# Nanobody variants against Hypoxic response protein 1

Target, Hypoxic response protein 1 from Myxococcota: MRRIPRIKTVMTPFPYSIAPSASLDDAQAMMRDHDIRHLPVCEDHVVVGVLSDRELRVGLALTDRIALTVAEICLKAPLLVDLEQRLDDVATLMATHRVGSAIVMRGDKLSGILTTTDVCRLLAELLREVGSEEDDDVA

Starting nanobody, numbered sequentially rather than by an antibody scheme: QLQLVESGGGLVQAGGSLRLSCTASGSFKYMGWFRQGPGKEREFVAVIDFKKDGMYYVDSVKGRFTISRDNAKNTLYLQMNSLKSEDTAVYYCAANETGDPEEFEYWGKGTRVTVSS

Each variant's structure and binding outcome are computed predictions, not measurements.

1. With p.Tyr56Met and p.Pro101Leu in place, predicted binding falls sharply. In the starting binder, Tyr56 and Pro101 both rest against the target's loop residues Pro13 and Phe14, whereas the mutant cannot be placed reliably. Rings probably fit this patch better than flexible chains, although the two effects cannot be separated. The starting design is retained.

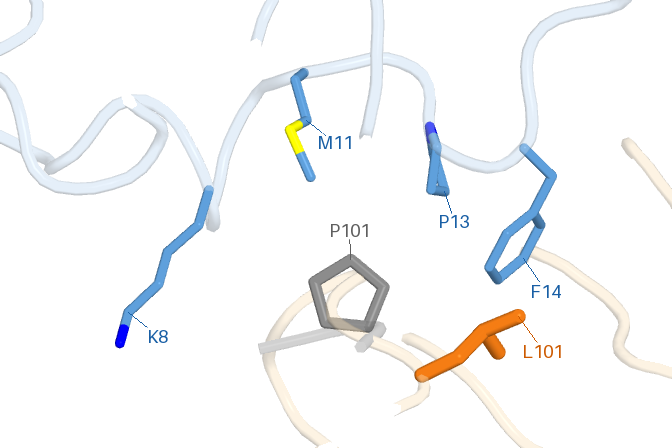
The p.Pro101Leu site, with the old side chain gray, the new one orange, and target Lys8, Met11, Pro13 and Phe14 blue. Here and below, any dashes link polar atoms that lie close in one sampled model; a bond that most other predictions lack is treated as absent in the text.

2. Mutant p.Glu102Asp roughly preserves predicted binding. The shorter acid keeps the salt bridge to target Arg106 and the hydrogen bond to target Ser111, but loses its packing against both and its bridge to target Lys109. Binder Phe104 meanwhile settles against target Phe14, which may compensate. The change is not kept.

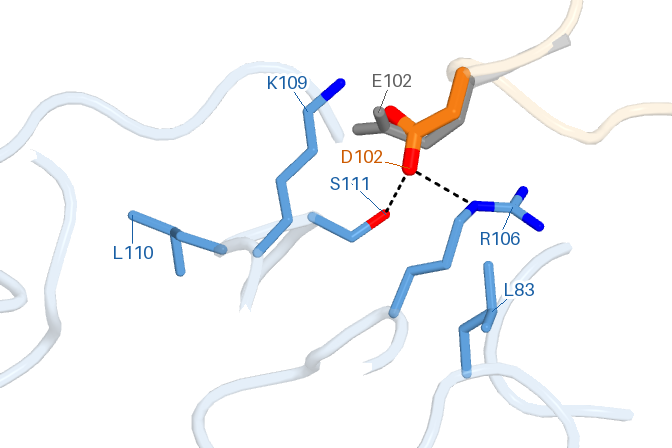
The p.Glu102Asp site with target Leu83, Arg106, Lys109, Leu110 and Ser111.

3. What p.Phe104Ile produces is much weaker predicted binding. Binder Phe104 only grazes target Phe14 in the starting design, yet the mutant has no dependable binding orientation. So light a contact does not explain the loss; the aromatic ring may support the binder's own loop in a way that branched isoleucine cannot. Phe104 stays.

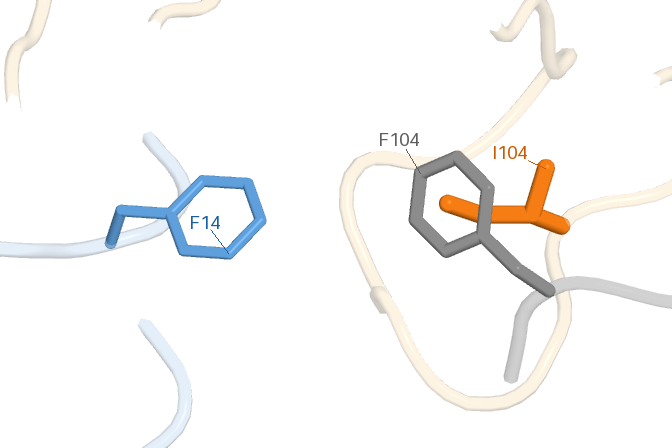
The p.Phe104Ile site with target Phe14.

4. For p.Lys29Arg with p.Lys52Arg, the model expects binding to rise. Binder Lys52 hydrogen-bonds to the backbone of target Val10 and Met11, while Arg52 instead forms a salt bridge with the target's helical Glu125, despite the nearby positive charge of target Arg121. Binder Arg29 brushes target Thr9, where lysine has no stable contact, and binder Phe104 closes onto target Phe14. The new bridge plausibly helps, but neither change is tested alone. Both enter the best design so far.

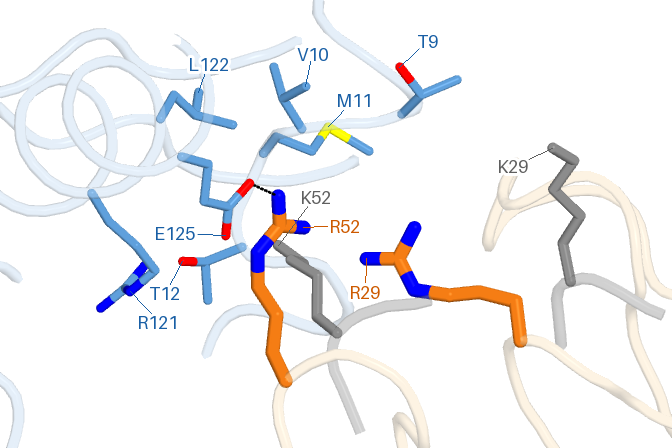
The p.Lys52Arg and p.Lys29Arg sites with target residues including Thr9, Val10, Met11, Arg121 and Glu125.

5. With p.Arg29Gly and p.Asp100Asn in place, modelled binding falls steeply. In the best design so far, binder Asp100 lies against target Lys8 and pairs with its charge, while binder Arg29 skims target Thr9. The mutant yields no reliable complex. Neutralizing the acid, loosening the backbone with glycine, or both could be responsible. Neither change is kept.

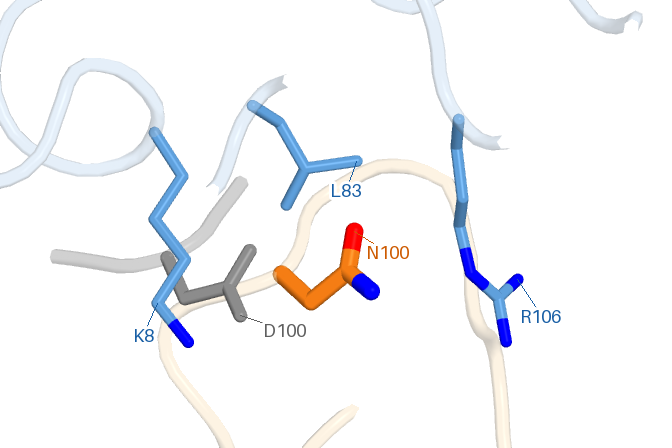
The p.Asp100Asn site with target Lys8, Leu83 and Arg106.

6. Mutant p.Arg52Leu shows diminished predicted binding. Leucine scarcely reaches target Arg121 and Glu125 and cannot form the salt bridge, and binder Phe104 loses its packing against target Phe14. This suggests that pairing with Glu125 is worth more than relieving repulsion from Arg121. The binder keeps Arg52.

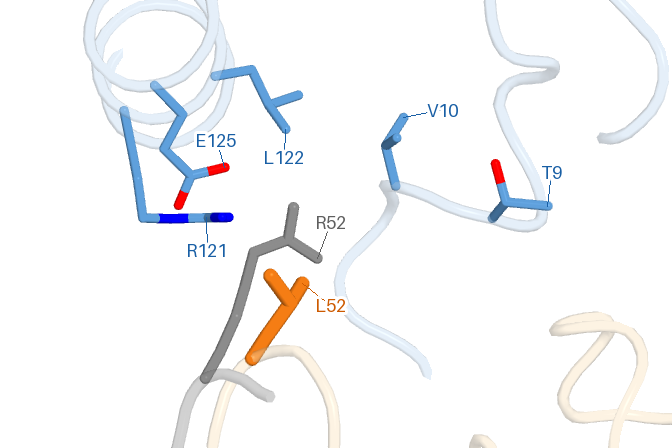
The p.Arg52Leu site with target Thr9, Val10, Arg121, Leu122 and Glu125.

7. Together, p.Tyr56Leu and p.Phe104Ile produce far weaker predicted binding. Both original rings meet target Phe14, and binder Tyr56 also covers target Pro13; with aliphatic replacements, no convincing arrangement emerges. Since p.Phe104Ile alone has a similar effect in mutant 3, leucine's share is unknown. Both changes are dropped.

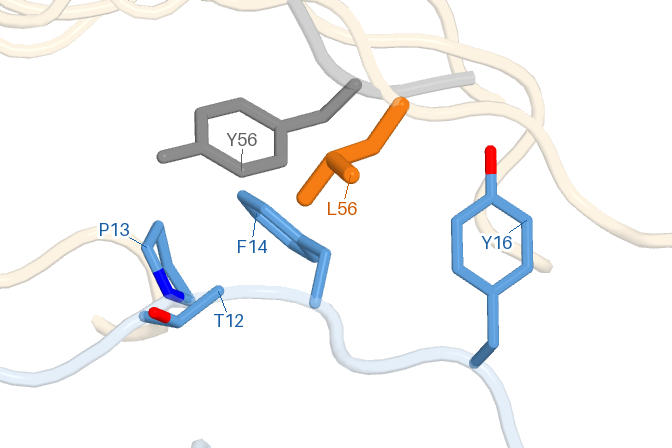
The p.Tyr56Leu site with target Thr12, Pro13, Phe14 and Tyr16.

8. For p.Thr98Val, the model expects binding to hold about level. Valine lies against target Lys8, where threonine has no lasting contact. That lysine trades its salt bridge from binder Asp100 to binder Glu103, which also nears the like charge of target Glu84, and binder Pro101 leaves target Met11. Gains and losses appear to cancel, and Thr98 stays.

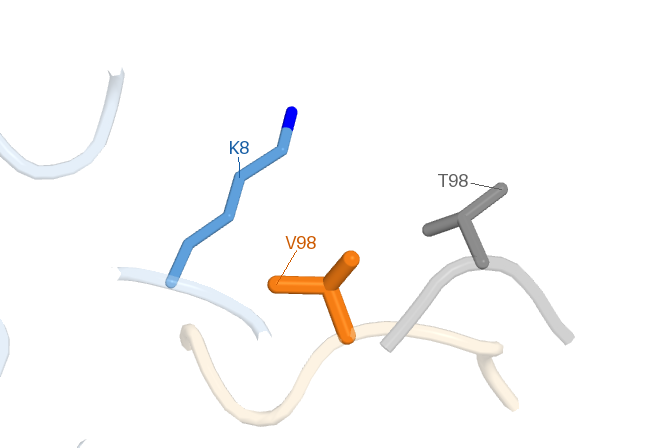
The p.Thr98Val site with target Lys8, the old binder superimposed on the new pose.

9. With p.Gly99Tyr in place, predicted binding falls. Glycine lightly touches target Lys8 and Thr9, whereas tyrosine packs against Thr9, and binder Asp59 gains a hydrogen bond to target His34. However, binder Tyr30 and Phe104 lose their packing against target Pro13 and Phe14, respectively. The added bulk may shift the binder off that patch. The change is discarded.

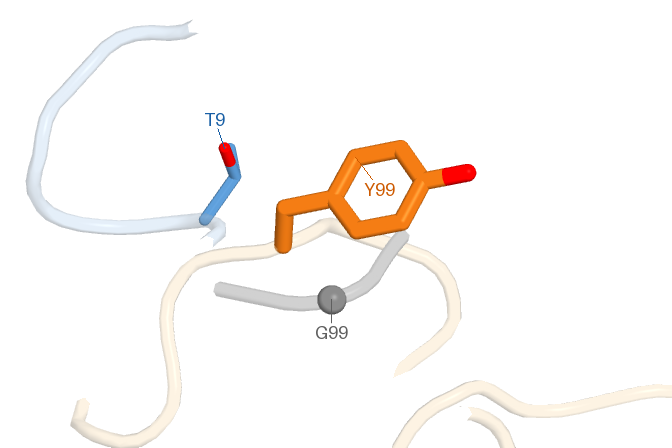
The p.Gly99Tyr site with target Thr9.

10. The mutant carrying p.Tyr56Gln and p.Phe104Tyr has diminished predicted binding. Binder Gln56 touches target Thr12 and hydrogen-bonds to the backbone of target Phe14, but gives up tyrosine's packing against target Pro13 and Phe14. Binder Tyr104 still meets Phe14. Binder Thr98 and Gly99 engage target Lys8 as binder Asp100 releases it. Lost ring packing at position 56 is a plausible cause, though not isolated. Neither change is kept.

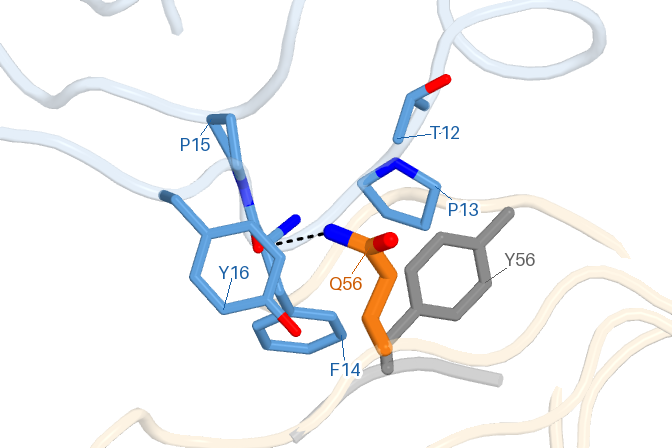
The p.Tyr56Gln site with target Thr12, Pro13, Phe14, Pro15 and Tyr16.

11. What p.Phe28Ser produces is tighter predicted binding. Neither side chain contacts the target consistently, so the effect is presumably indirect, perhaps through a small polar residue letting the binder's loops resettle. Binder Lys62 gains a hydrogen bond to target His34, and binder Thr98 meets target Lys8. Binder Asp100 leaves that lysine and meets target Leu83, while binder Pro101 leaves target Met11. This becomes the best design so far.

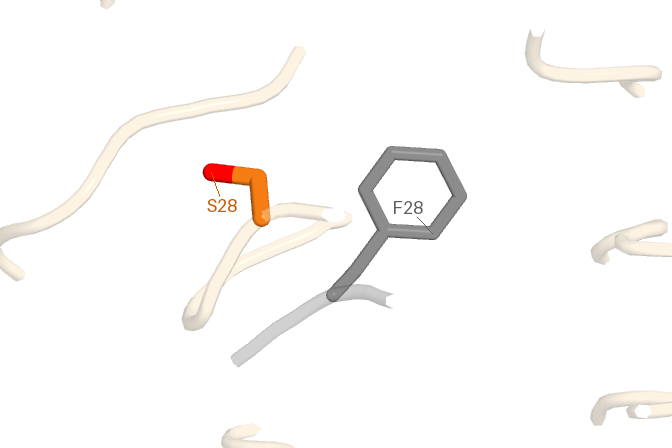
The p.Phe28Ser site, with no target residue near enough to draw.

12. For p.Thr98Gln, the model expects binding to fall. Binder Thr98 now sits against target Lys8, which glutamine hardly touches. The salt bridge from binder Glu103 to that lysine also disappears, as does the packing of binder Tyr30 against target Pro13. A compact side chain seems to fit better here, and Thr98 is retained.

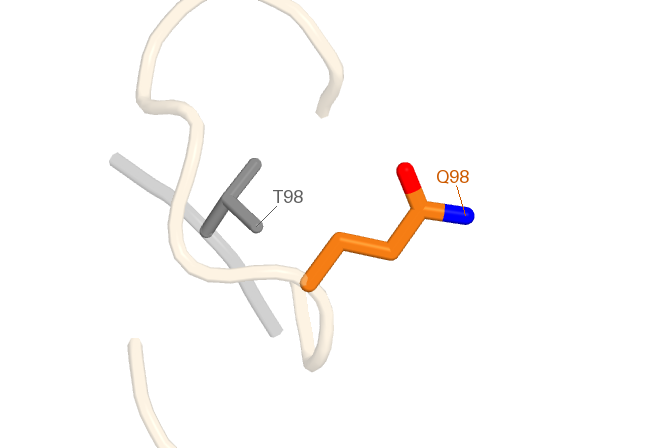
The p.Thr98Gln site, with the old binder superimposed on the new pose and no target residue in drawing range.

13. With p.Thr98Val and p.Glu105Ala in place, predicted binding stays about level. Valine meets target Lys8 as the similarly shaped threonine does, suggesting that shape matters more than the hydroxyl. Binder position 105 has no persistent target contact with either residue. Neither change is carried forward.

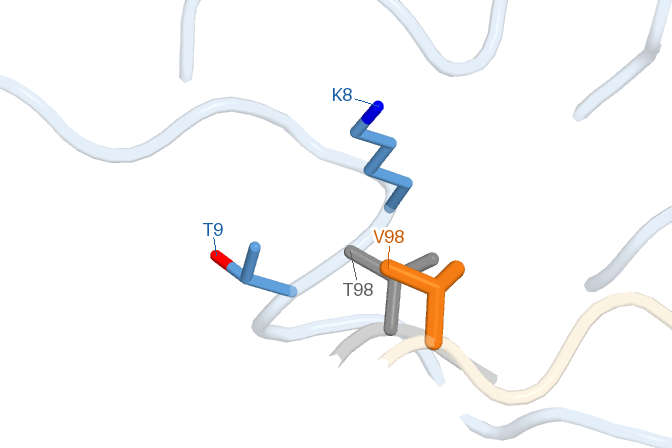
The p.Thr98Val site with target Lys8 and Thr9.

14. Mutant p.Asn96Gly shows enhanced predicted binding. Binder position 96 makes no stable target contact before or after, but binder Asp59 gains a hydrogen bond to the target's helical His34. That bond also appears in mutant 9, so it is an incomplete explanation. Glycine may let the following binder loop adopt a more suitable shape. The change joins the best design so far.

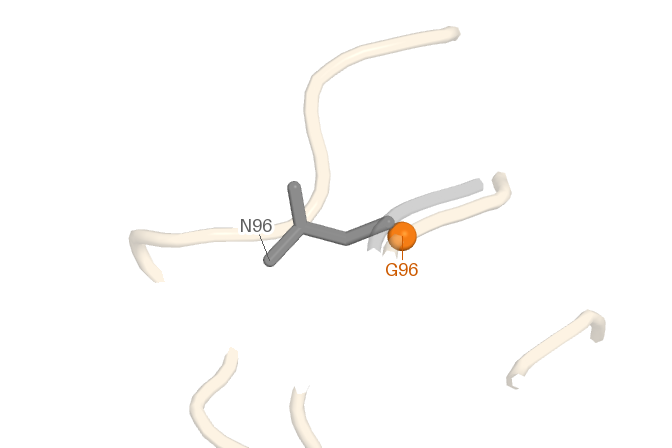
The p.Asn96Gly site, with no target residue near enough to draw.

15. The pair p.Tyr56Leu and p.Phe104Trp produces weaker predicted binding. Binder Leu56 keeps contact with target Pro13 but loses target Phe14, which binder Trp104 still meets. Binder Thr98 and Gly99 gain contacts with target Thr9 and Lys8, while binder Asp100 loses its packing against target Arg106 and its hydrogen bond to target Ser111. Unlike mutant 7, this one retains a defined complex, possibly because position 104 stays aromatic, though the backgrounds also differ. Both changes are dropped.

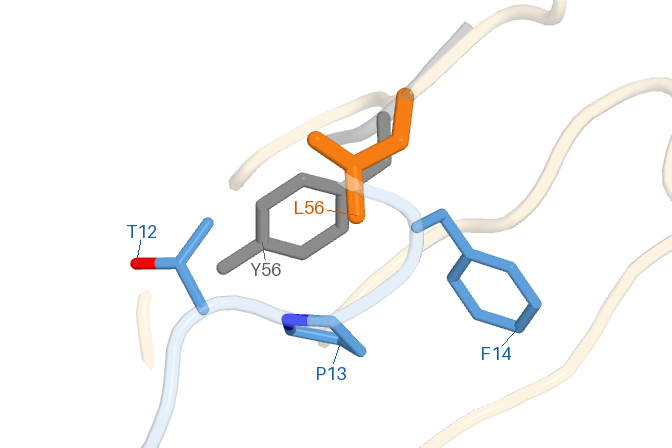
The p.Tyr56Leu site with target Thr12, Pro13 and Phe14.

16. For p.Tyr56Leu with p.Asp100Leu, the model expects binding to fall greatly. Binder Asp100 lies against target Leu83 and Arg106, with a salt bridge to Arg106 and a hydrogen bond to target Ser111. Leucine can form neither bond, and the other change removes a ring from target Pro13 and Phe14. No trustworthy placement remains, and either loss may contribute. Neither change is kept.

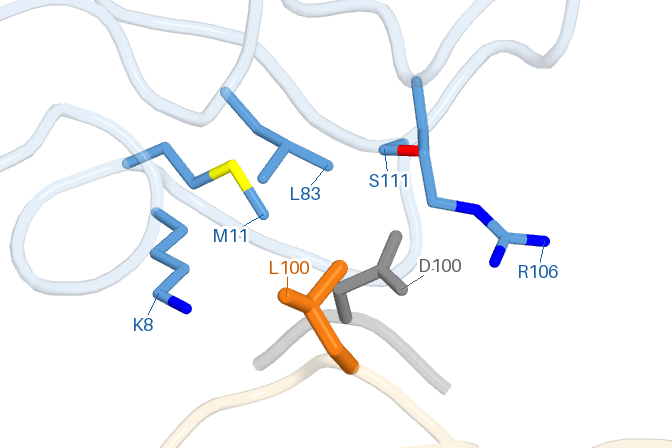
The p.Asp100Leu site with target Lys8, Met11, Leu83, Arg106 and Ser111.

The best design overall is mutant 14, which carries p.Phe28Ser, p.Lys29Arg, p.Lys52Arg and p.Asn96Gly. Its interface is modelled with confidence, and its predicted binding is far better than that of the starting design.

Final nanobody: QLQLVESGGGLVQAGGSLRLSCTASGSSRYMGWFRQGPGKEREFVAVIDFKRDGMYYVDSVKGRFTISRDNAKNTLYLQMNSLKSEDTAVYYCAAGETGDPEEFEYWGKGTRVTVSS

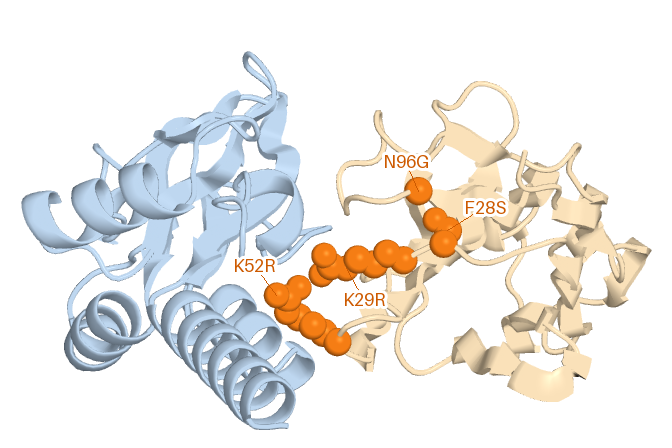
The whole final complex, with the target pale blue, the binder pale orange, and side chains that differ from the start as orange spheres.

The predictions favor a binder that surrounds the target's Pro13 and Phe14 with rings and nonpolar side chains, here Tyr30, Phe44, Val47, Tyr56, Pro101 and Phe104. Around this patch they favor complementary charges: binder Arg52 with target Glu125, binder Asp100 with target Arg106, and binder Glu103 with target Lys8. Hydrogen bonds complete the modelled interface, from binder Arg29 to the backbone of target Thr9, from the backbone of binder Tyr57 to target Tyr16, and from binder Asp59 and Lys62 to target His34.

In the binder's supporting positions, the predictions favor small residues: serine at 28, glycine at 96 and 99, and threonine or valine at 98. They disfavor isoleucine at 104, leucine at 52, glutamine at 98 and tyrosine at 99. Every mutant that replaces binder Tyr56, Asp100 or Pro101 also loses predicted binding, so these residues are best kept, although each is tested only alongside a second change.